Mutating a minibinder against a Flavobacterium DUF2383 protein

The target was a DUF2383 domain-containing protein from Flavobacterium: MMNKEKSIVVLNNLLEINNERIEIYETAKKVTEENDLKDLFSEFQKTSAIFKSELVEELQKMGVVPVDVARNNSLLVRLWINFKAKLIGQDREDILNTLEYNEFVAIKSYKDTLSDNLDHLTAELHIMLKSQQLLLTAHHDKVKKLGDLMLS

The starting binder was: EVLTRFELRLELRRARDYREWFRDAREDIRRRARGSDERSRERLREIEEILQQLEKLIKRLEEKLKQ

Computed backbone of the complex, before any changes:
Amino acid sequence: MMNKEKSIVVLNNLLEINNERIEIYETAKKVTEENDLKDLFSEFQKTSAIFKSELVEELQKMGVVPVDVARNNSLLVRLWINFKAKLIGQDREDILNTLEYNEFVAIKSYKDTLSDNLDHLTAELHIMLKSQQLLLTAHHDKVKKLGDLMLS
Amino acid sequence: EVLTRFELRLELRRARDYREWFRDAREDIRRRARGSDERSRERLREIEEILQQLEKLIKRLEEKLKQ
Repeated sequence: MMNKEKSIVVLNNLLEINNERIEIYETAKKVTEENDLKDLFSEFQKTSAIFKSELVEELQKMGVVPVDVARNNSLLVRLWINFKAKLIGQDREDILNTLEYNEFVAIKSYKDTLSDNLDHLTAELHIMLKSQQLLLTAHHDKVKKLGDLMLS
Repeated sequence: EVLTRFELRLELRRARDYREWFRDAREDIRRRARGSDERSRERLREIEEILQQLEKLIKRLEEKLKQ
């Protein structure tokens, strides 16, 4: 009972993380004029959409309709999203630096979930979440590499 | 009740992650500012307002966890 309920809470939290990730990449696509970045950002959005679908499927197996609100202060979340768009800036370096940090926050959320919840995640959930975390790490490495190339 | 504490700890972690994000953004703007242009000052004021709101949220969550 309690393990299932804790699993539901952490899966919903990761759903929120992926929603936020999709939103920041949508904002980044609107501010960049570089087509290669737009294509990469679209790929990352598709990846988070797939992660959400996998999380929803597992929540549905637990008999839960996914929730998308409630624990966040909606005003603070809206201010965060709007201000994050302003912080991305206008040039490639600003965009990539902001996104690299956001990728780090998403990866940290997955790593903390996997580390803190070993006792109540099934092996199947652990494997799924680890696979998602590793792909996010690969995306972070791509963003970091693009940012580093601008310094050369 | 137990689940409520679990949810509060998760939300507190998220709030602290946001606080770290905005603190890093603040330092990045300060580092890249070339003098005290108006755009940089406006962005810094907005970040400070958000950080104040996050500090209030974090304090509220910490107090709930002490109960």

Every structure and effect reported here came from a computer prediction, not a measurement.

The first step changed the binder's F to N at position 6, R to L at 39 and R to M at 43. F6 had rested against the target's K6, V9, V10 and H120, R43 had grazed F83 and K86, and R39 had no steady partner. Judged against the parent sequence, the variant's predicted hold was far looser, with no reliable pose. Small, polar asparagine may have covered the valines poorly.

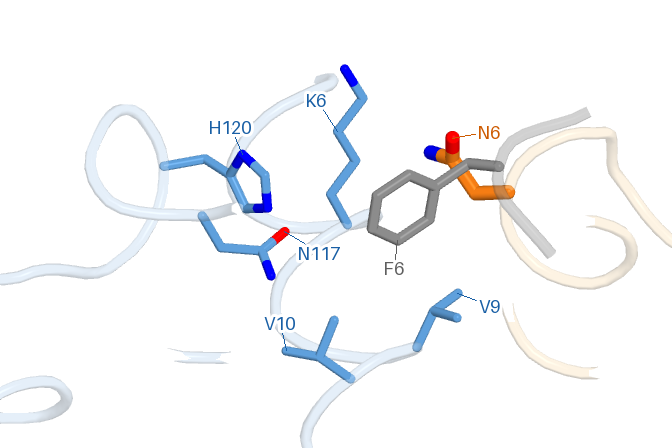
F to N at 6, overlaid on the parent's pose near target K6, V9, V10 and H120, with the old side chain gray, the new one orange and target residues blue. Here and below, any dashes link polar atoms that lie close in one sampled model; the text counts only contacts that most of the models share.

Again from the start came L to E at position 10, R to L at 32 and E to D at 46. L10 had touched the target's V9 and N13, while R32 and E46 had formed salt bridges with its D94 and K86. When this was modeled, the complex was greatly destabilized and could not be placed confidently. Leucine cannot form a salt bridge and aspartate has less reach than glutamate, so both pairings may have suffered.

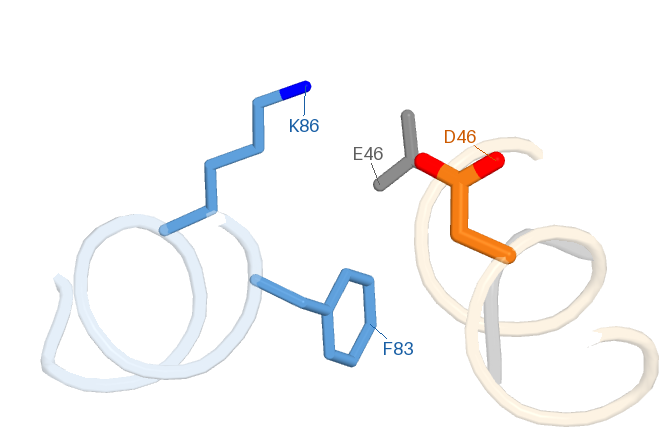
E to D at 46, overlaid on the parent's pose beside target F83 and K86.

Next were E to D at position 11 and W to L at 21. E11 had no lasting contact, whereas W21 had lain against the target's W80, L87, T98, Y101 and V105. The pair strengthened predicted binding and became the parent sequence. D11 still had no steady partner, and L21 touched only Y101 and V105. Elsewhere, the binder's R43 gained a salt bridge to target D94, and its I50 met K86. Perhaps the smaller side chain let the helices settle better, though neither mutation was tested alone.

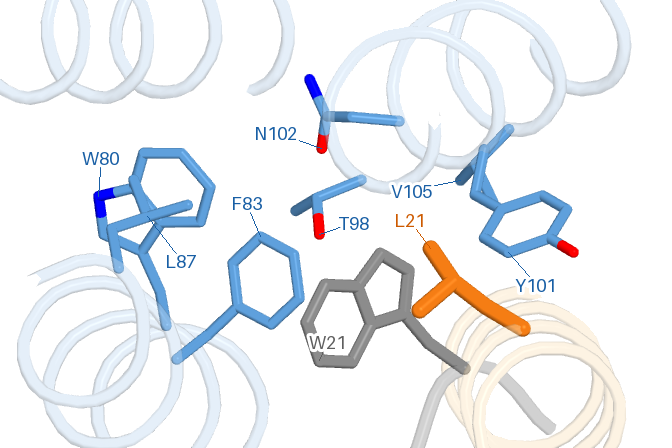
W to L at 21 among target W80, F83, L87, Y101 and V105.

Consider R to N at position 13, D to L at 28 and L to A at 57. R13 had bridged to the target's D112 and D116, D28 had brushed N97 and Y101, and L57 had leaned on L75. The combination badly hurt predicted binding, leaving no trustworthy pose. Losing a positive charge beside two aspartates could explain that, as could shrinking a hydrophobic contact.

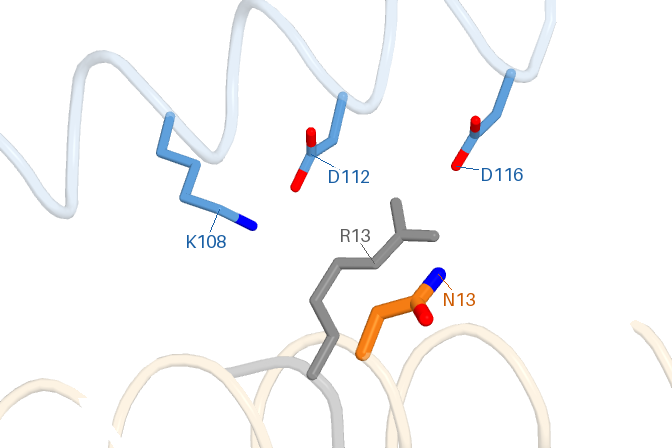
R to N at 13, overlaid on the parent's pose near target K108, D112 and D116.

Another step combined F to T at position 6 with R to Y at both 39 and 43. F6 had covered the target's K6, V9 and V10, R39 had skimmed the stretch around Q90, and R43 had paired with D94. The modeled grip was much weaker than the parent's, and the placement uncertain. Threonine offers little nonpolar surface, and tyrosine cannot replace arginine's charge, so either loss may have mattered.

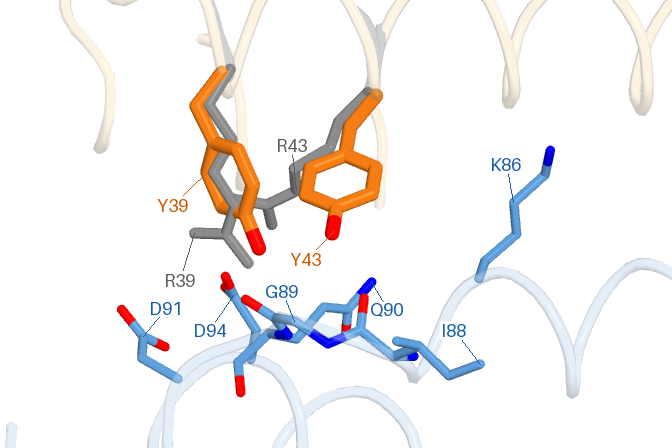
R to Y at 39 and 43, overlaid on the parent's pose near target K86, Q90, D91 and D94.

Then came L to Y at position 3, R to L at 32 and L to M at 54. On the target, L3 had touched E5, R32 had bridged to E93, and L54 had met L79. In the model, the complex was destabilized. No dependable pose emerged, so the loss of R32's charge was only one possible cause.

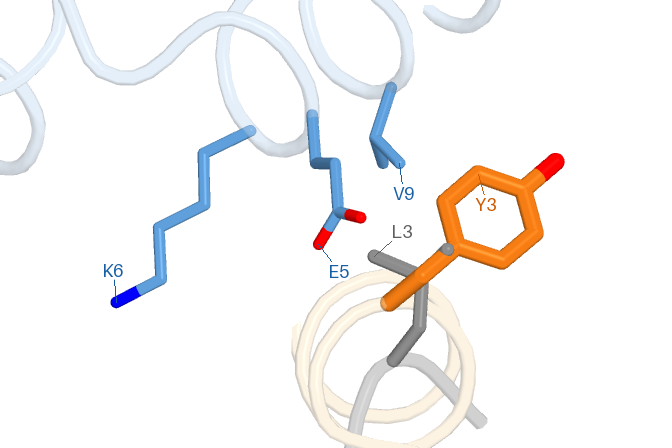
L to Y at 3 near target E5, K6 and V9.

R to M at position 32 and R to A at 43 replaced the arginines that had paired with the target's E93 and D94. This weakened predicted binding. The binder shifted, M32 found no steady partner, A43 only grazed target K86, and the binder's I50 lost that lysine. These neighboring acids probably favored a positive partner.

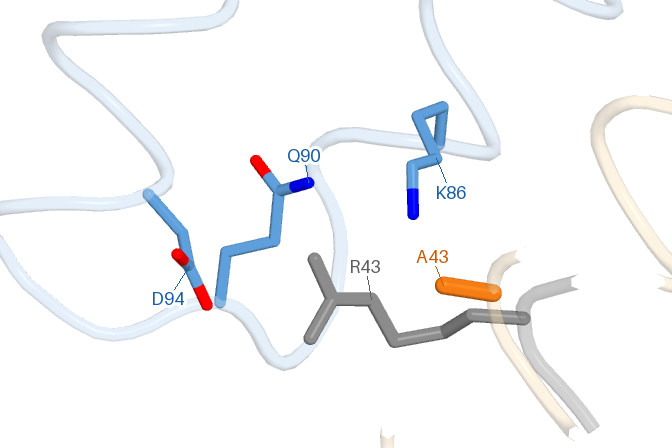
R to A at 43 near target K86, Q90 and D94.

The following step made L to N at position 3 and R to L at 14. L3 had touched the target's E5. R14 had bridged to its E16 and E20, hydrogen bonded to N13 and rested on I17 and L76. The mutations hurt computed binding, and the pose was unresolved. Leucine could supply nonpolar contact but none of arginine's polar bonds, a plausible cost.

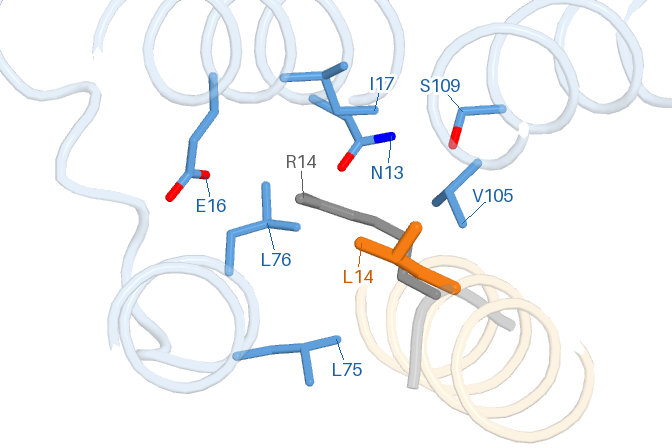
R to L at 14 near target N13, E16, I17 and L76.

L to R at position 10 came with R to E at 43. L10 had only brushed the target's V9 and V10, while R43 had paired with D94. Against the parent, the predicted hold was far looser, without a credible pose. Reversing the charge at 43 may have turned attraction to D94 into repulsion.

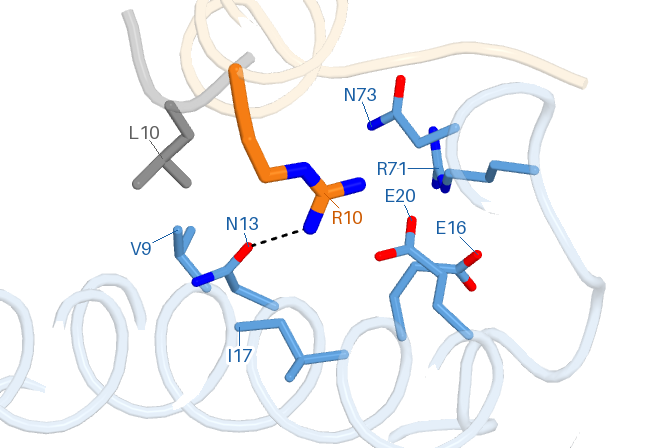
L to R at 10 near target V9, N13, E16 and E20.

Next, D to R at position 17 was paired with R to Q at 43. D17 had bridged to the target's K108 while sitting near the like-charged D112, and R43 had bridged to D94. The modeled complex was less stable, its arrangement unclear. Giving up two salt bridges may have been responsible, but their effects could not be separated.

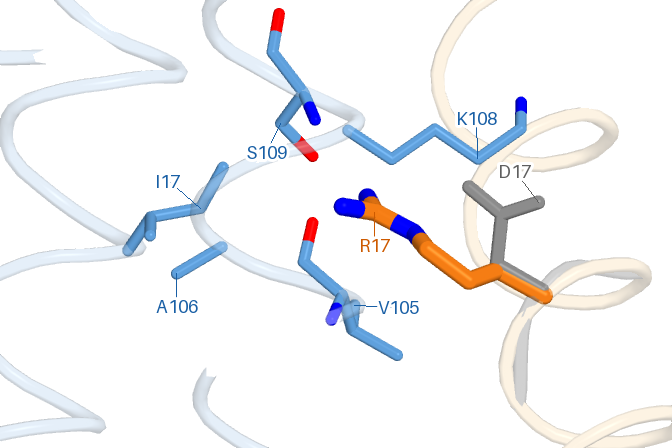
D to R at 17, overlaid on the parent's pose near target I17, V105 and K108.

A further step made L to P at position 3, D to R at 17 and D to Y at 24. These residues had contacted the target's E5, K108 and Y101, respectively. Together the mutations greatly strengthened predicted binding, and this became the parent sequence.

The binder moved to a new pose. R17 bridged to the target's E20, hydrogen bonded to N13 and lay along I17 and V105. Y24 hydrogen bonded to E100 and nestled against Y101 and F104, while P3 merely grazed R71. The binder's F6 traded target K6 and V10 for I8 and N12. Arginine's reach and tyrosine's ring plausibly suited these mixed polar and hydrophobic patches. Since R17 had also appeared in the previous, weaker variant, its value may have depended on the accompanying residues.

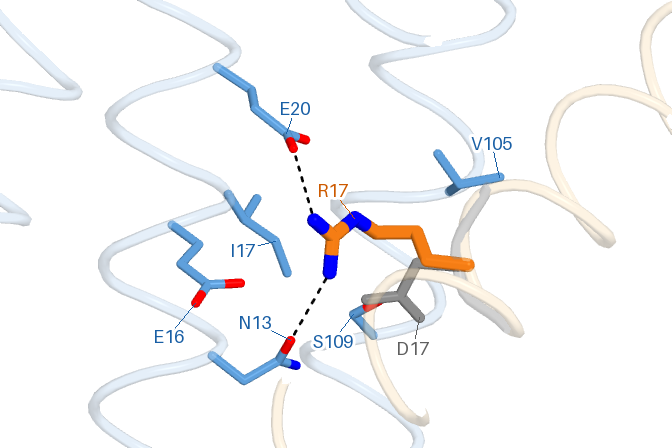
D to R at 17 near target N13, I17, E20 and V105, with the old binder overlaid on the new pose.

Now take L to N at position 10, Y to F at 18 and A to H at 25. L10 had covered the target's V9, N12 and N13. Y18 had hydrogen bonded to its E20 and touched L76 and W80, and A25 had sat against Y101. The trio hurt predicted binding severely. N10 only brushed E16 and V69, F18 kept its packing but lost the hydrogen bond, and H25 hardly reached Y101. The missing leucine surface and tyrosine hydroxyl may both have contributed.

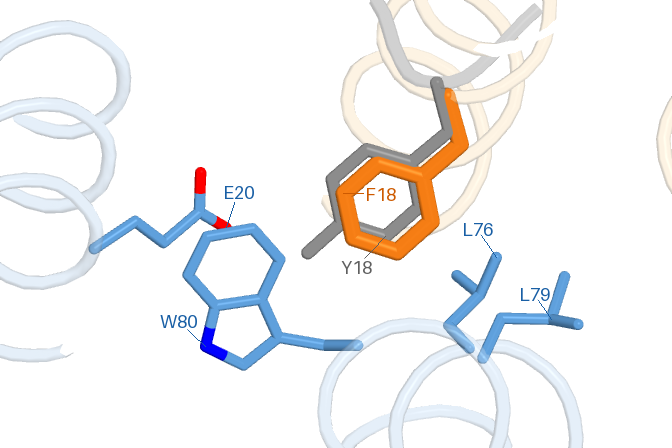
Y to F at 18 beside target E20, L76, L79 and W80.

Then came F to E at position 6, R to G at 32 and L to F at 54. F6 had lain on the target's I8, V9 and N12. R32 had bridged to E93 and D148 and hydrogen bonded to N97, and L54 had touched L79. The computed hold was much looser than the parent's. E6 kept V9 and hydrogen bonded to N12 but lost I8, G32 had no steady contact, and F54 stayed on L79. Glycine removed a polar network and may also have loosened the helix.

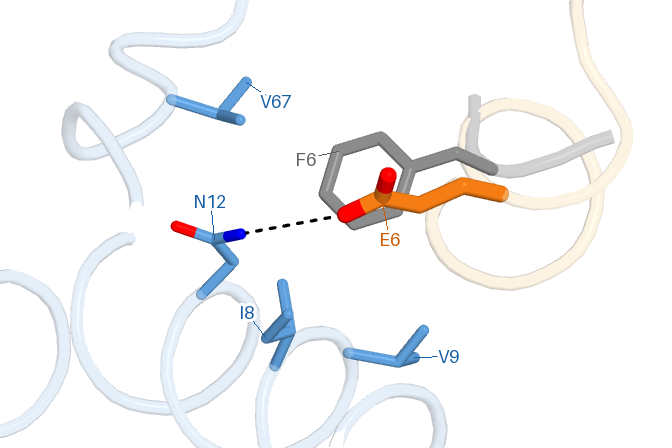
F to E at 6 near target I8, V9 and N12.

A to H at position 25 and R to K at 32 altered the residues touching the target's Y101 and its E93, N97 and D148 cluster. When modeled, the complex was destabilized. H25 met K86 instead, K32 bridged only to D94, and the binder's Y24 lost target E100. Lysine's charge may not have made up for arginine's broader bonding, or histidine may have been too bulky.

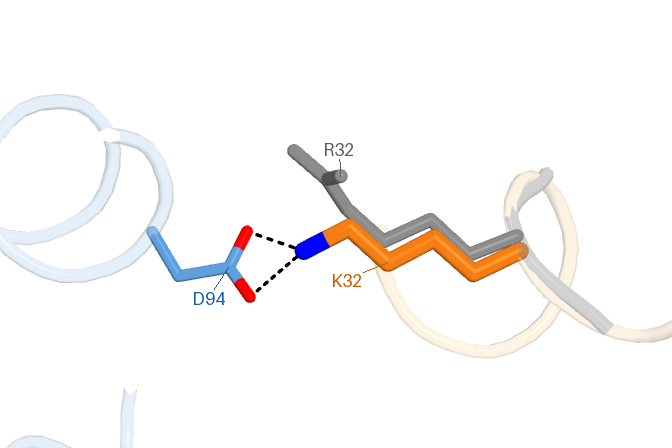
R to K at 32 beside target D94, with the old binder overlaid on the new pose.

Another step combined R to V at position 14, Y to W at 18 and A to G at 25. R14 had bonded to the target's E20 and N72 and touched L76, Y18 had engaged E20, L76 and W80, and A25 had met Y101. These weakened predicted binding. V14 kept only L76, and G25 scarcely touched Y101. W18 retained the hydrogen bond to E20 and added R71 and L79, which apparently did not offset the losses.

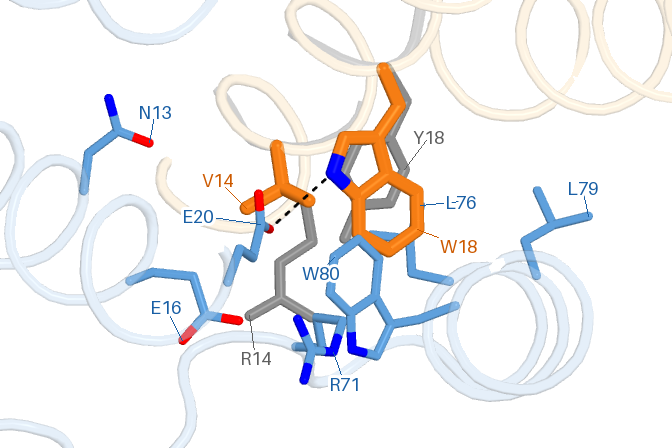
Y to W at 18 and R to V at 14 near target E20, R71, L76, L79 and W80.

Consider also R to K at position 14 with A to H at 25. R14 had engaged the target's E20, N72 and L76, and A25 its Y101. The pair hurt modeled binding. K14 kept L76 but bridged to E16, close to the like-charged R71. H25 again met K86, and the binder's Y24 again lost its hydrogen bond to target E100, suggesting that histidine disturbed this region.

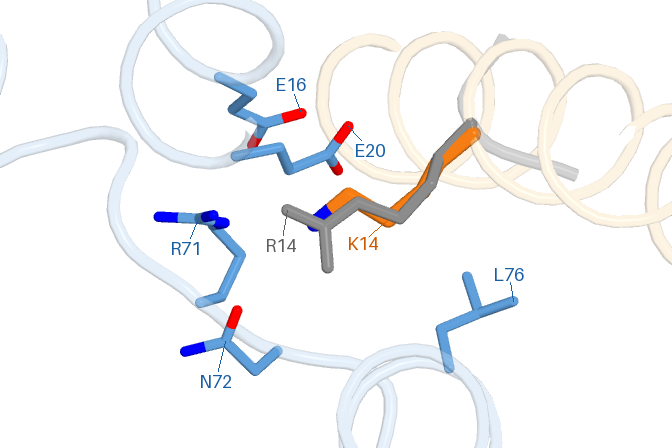
R to K at 14 near target E16, E20, R71, N72 and L76.

The best design carried P3, D11, R17, L21 and Y24. It was predicted to bind far better than the start, with a confidently modeled interface.

Its sequence was: EVPTRFELRLDLRRARRYRELFRYAREDIRRRARGSDERSRERLREIEEILQQLEKLIKRLEEKLKQ

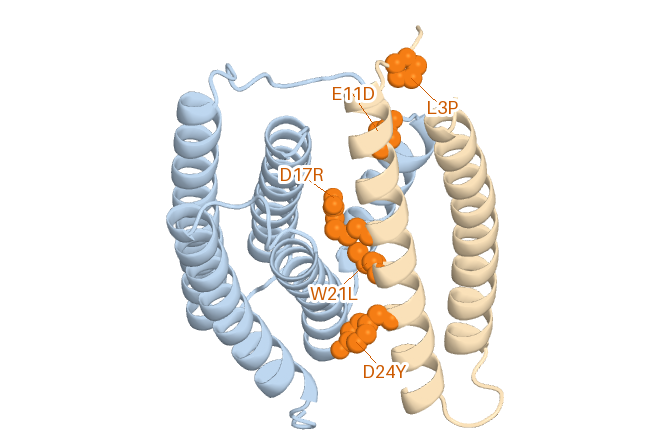
The final complex, with the target pale blue, the binder pale orange and the mutated side chains as orange spheres.

Mutations always came in groups, so preferences at single positions remained inferences. Along the first helix, the predictions favored hydrophobic F6 and L10 over the target's V9 and its neighbors, and L21 against F83 and V105. They favored R14, R17 and Y18 converging on target E20, Y24 against E100, Y101 and F104, a small alanine at 25, and R32 reaching E93, N97 and D148. On the second helix, the favored design kept E46 paired with target K86, and nonpolar I50, L54 and L57 along the patch formed by L75, L76 and L79.

The predictions argued against polar replacements at binder positions 6 and 10, histidine at 25, and giving up arginine at 14 or 32, even for lysine. Every variant that replaced R43 also fared worse, although that residue made no steady contact in the final model.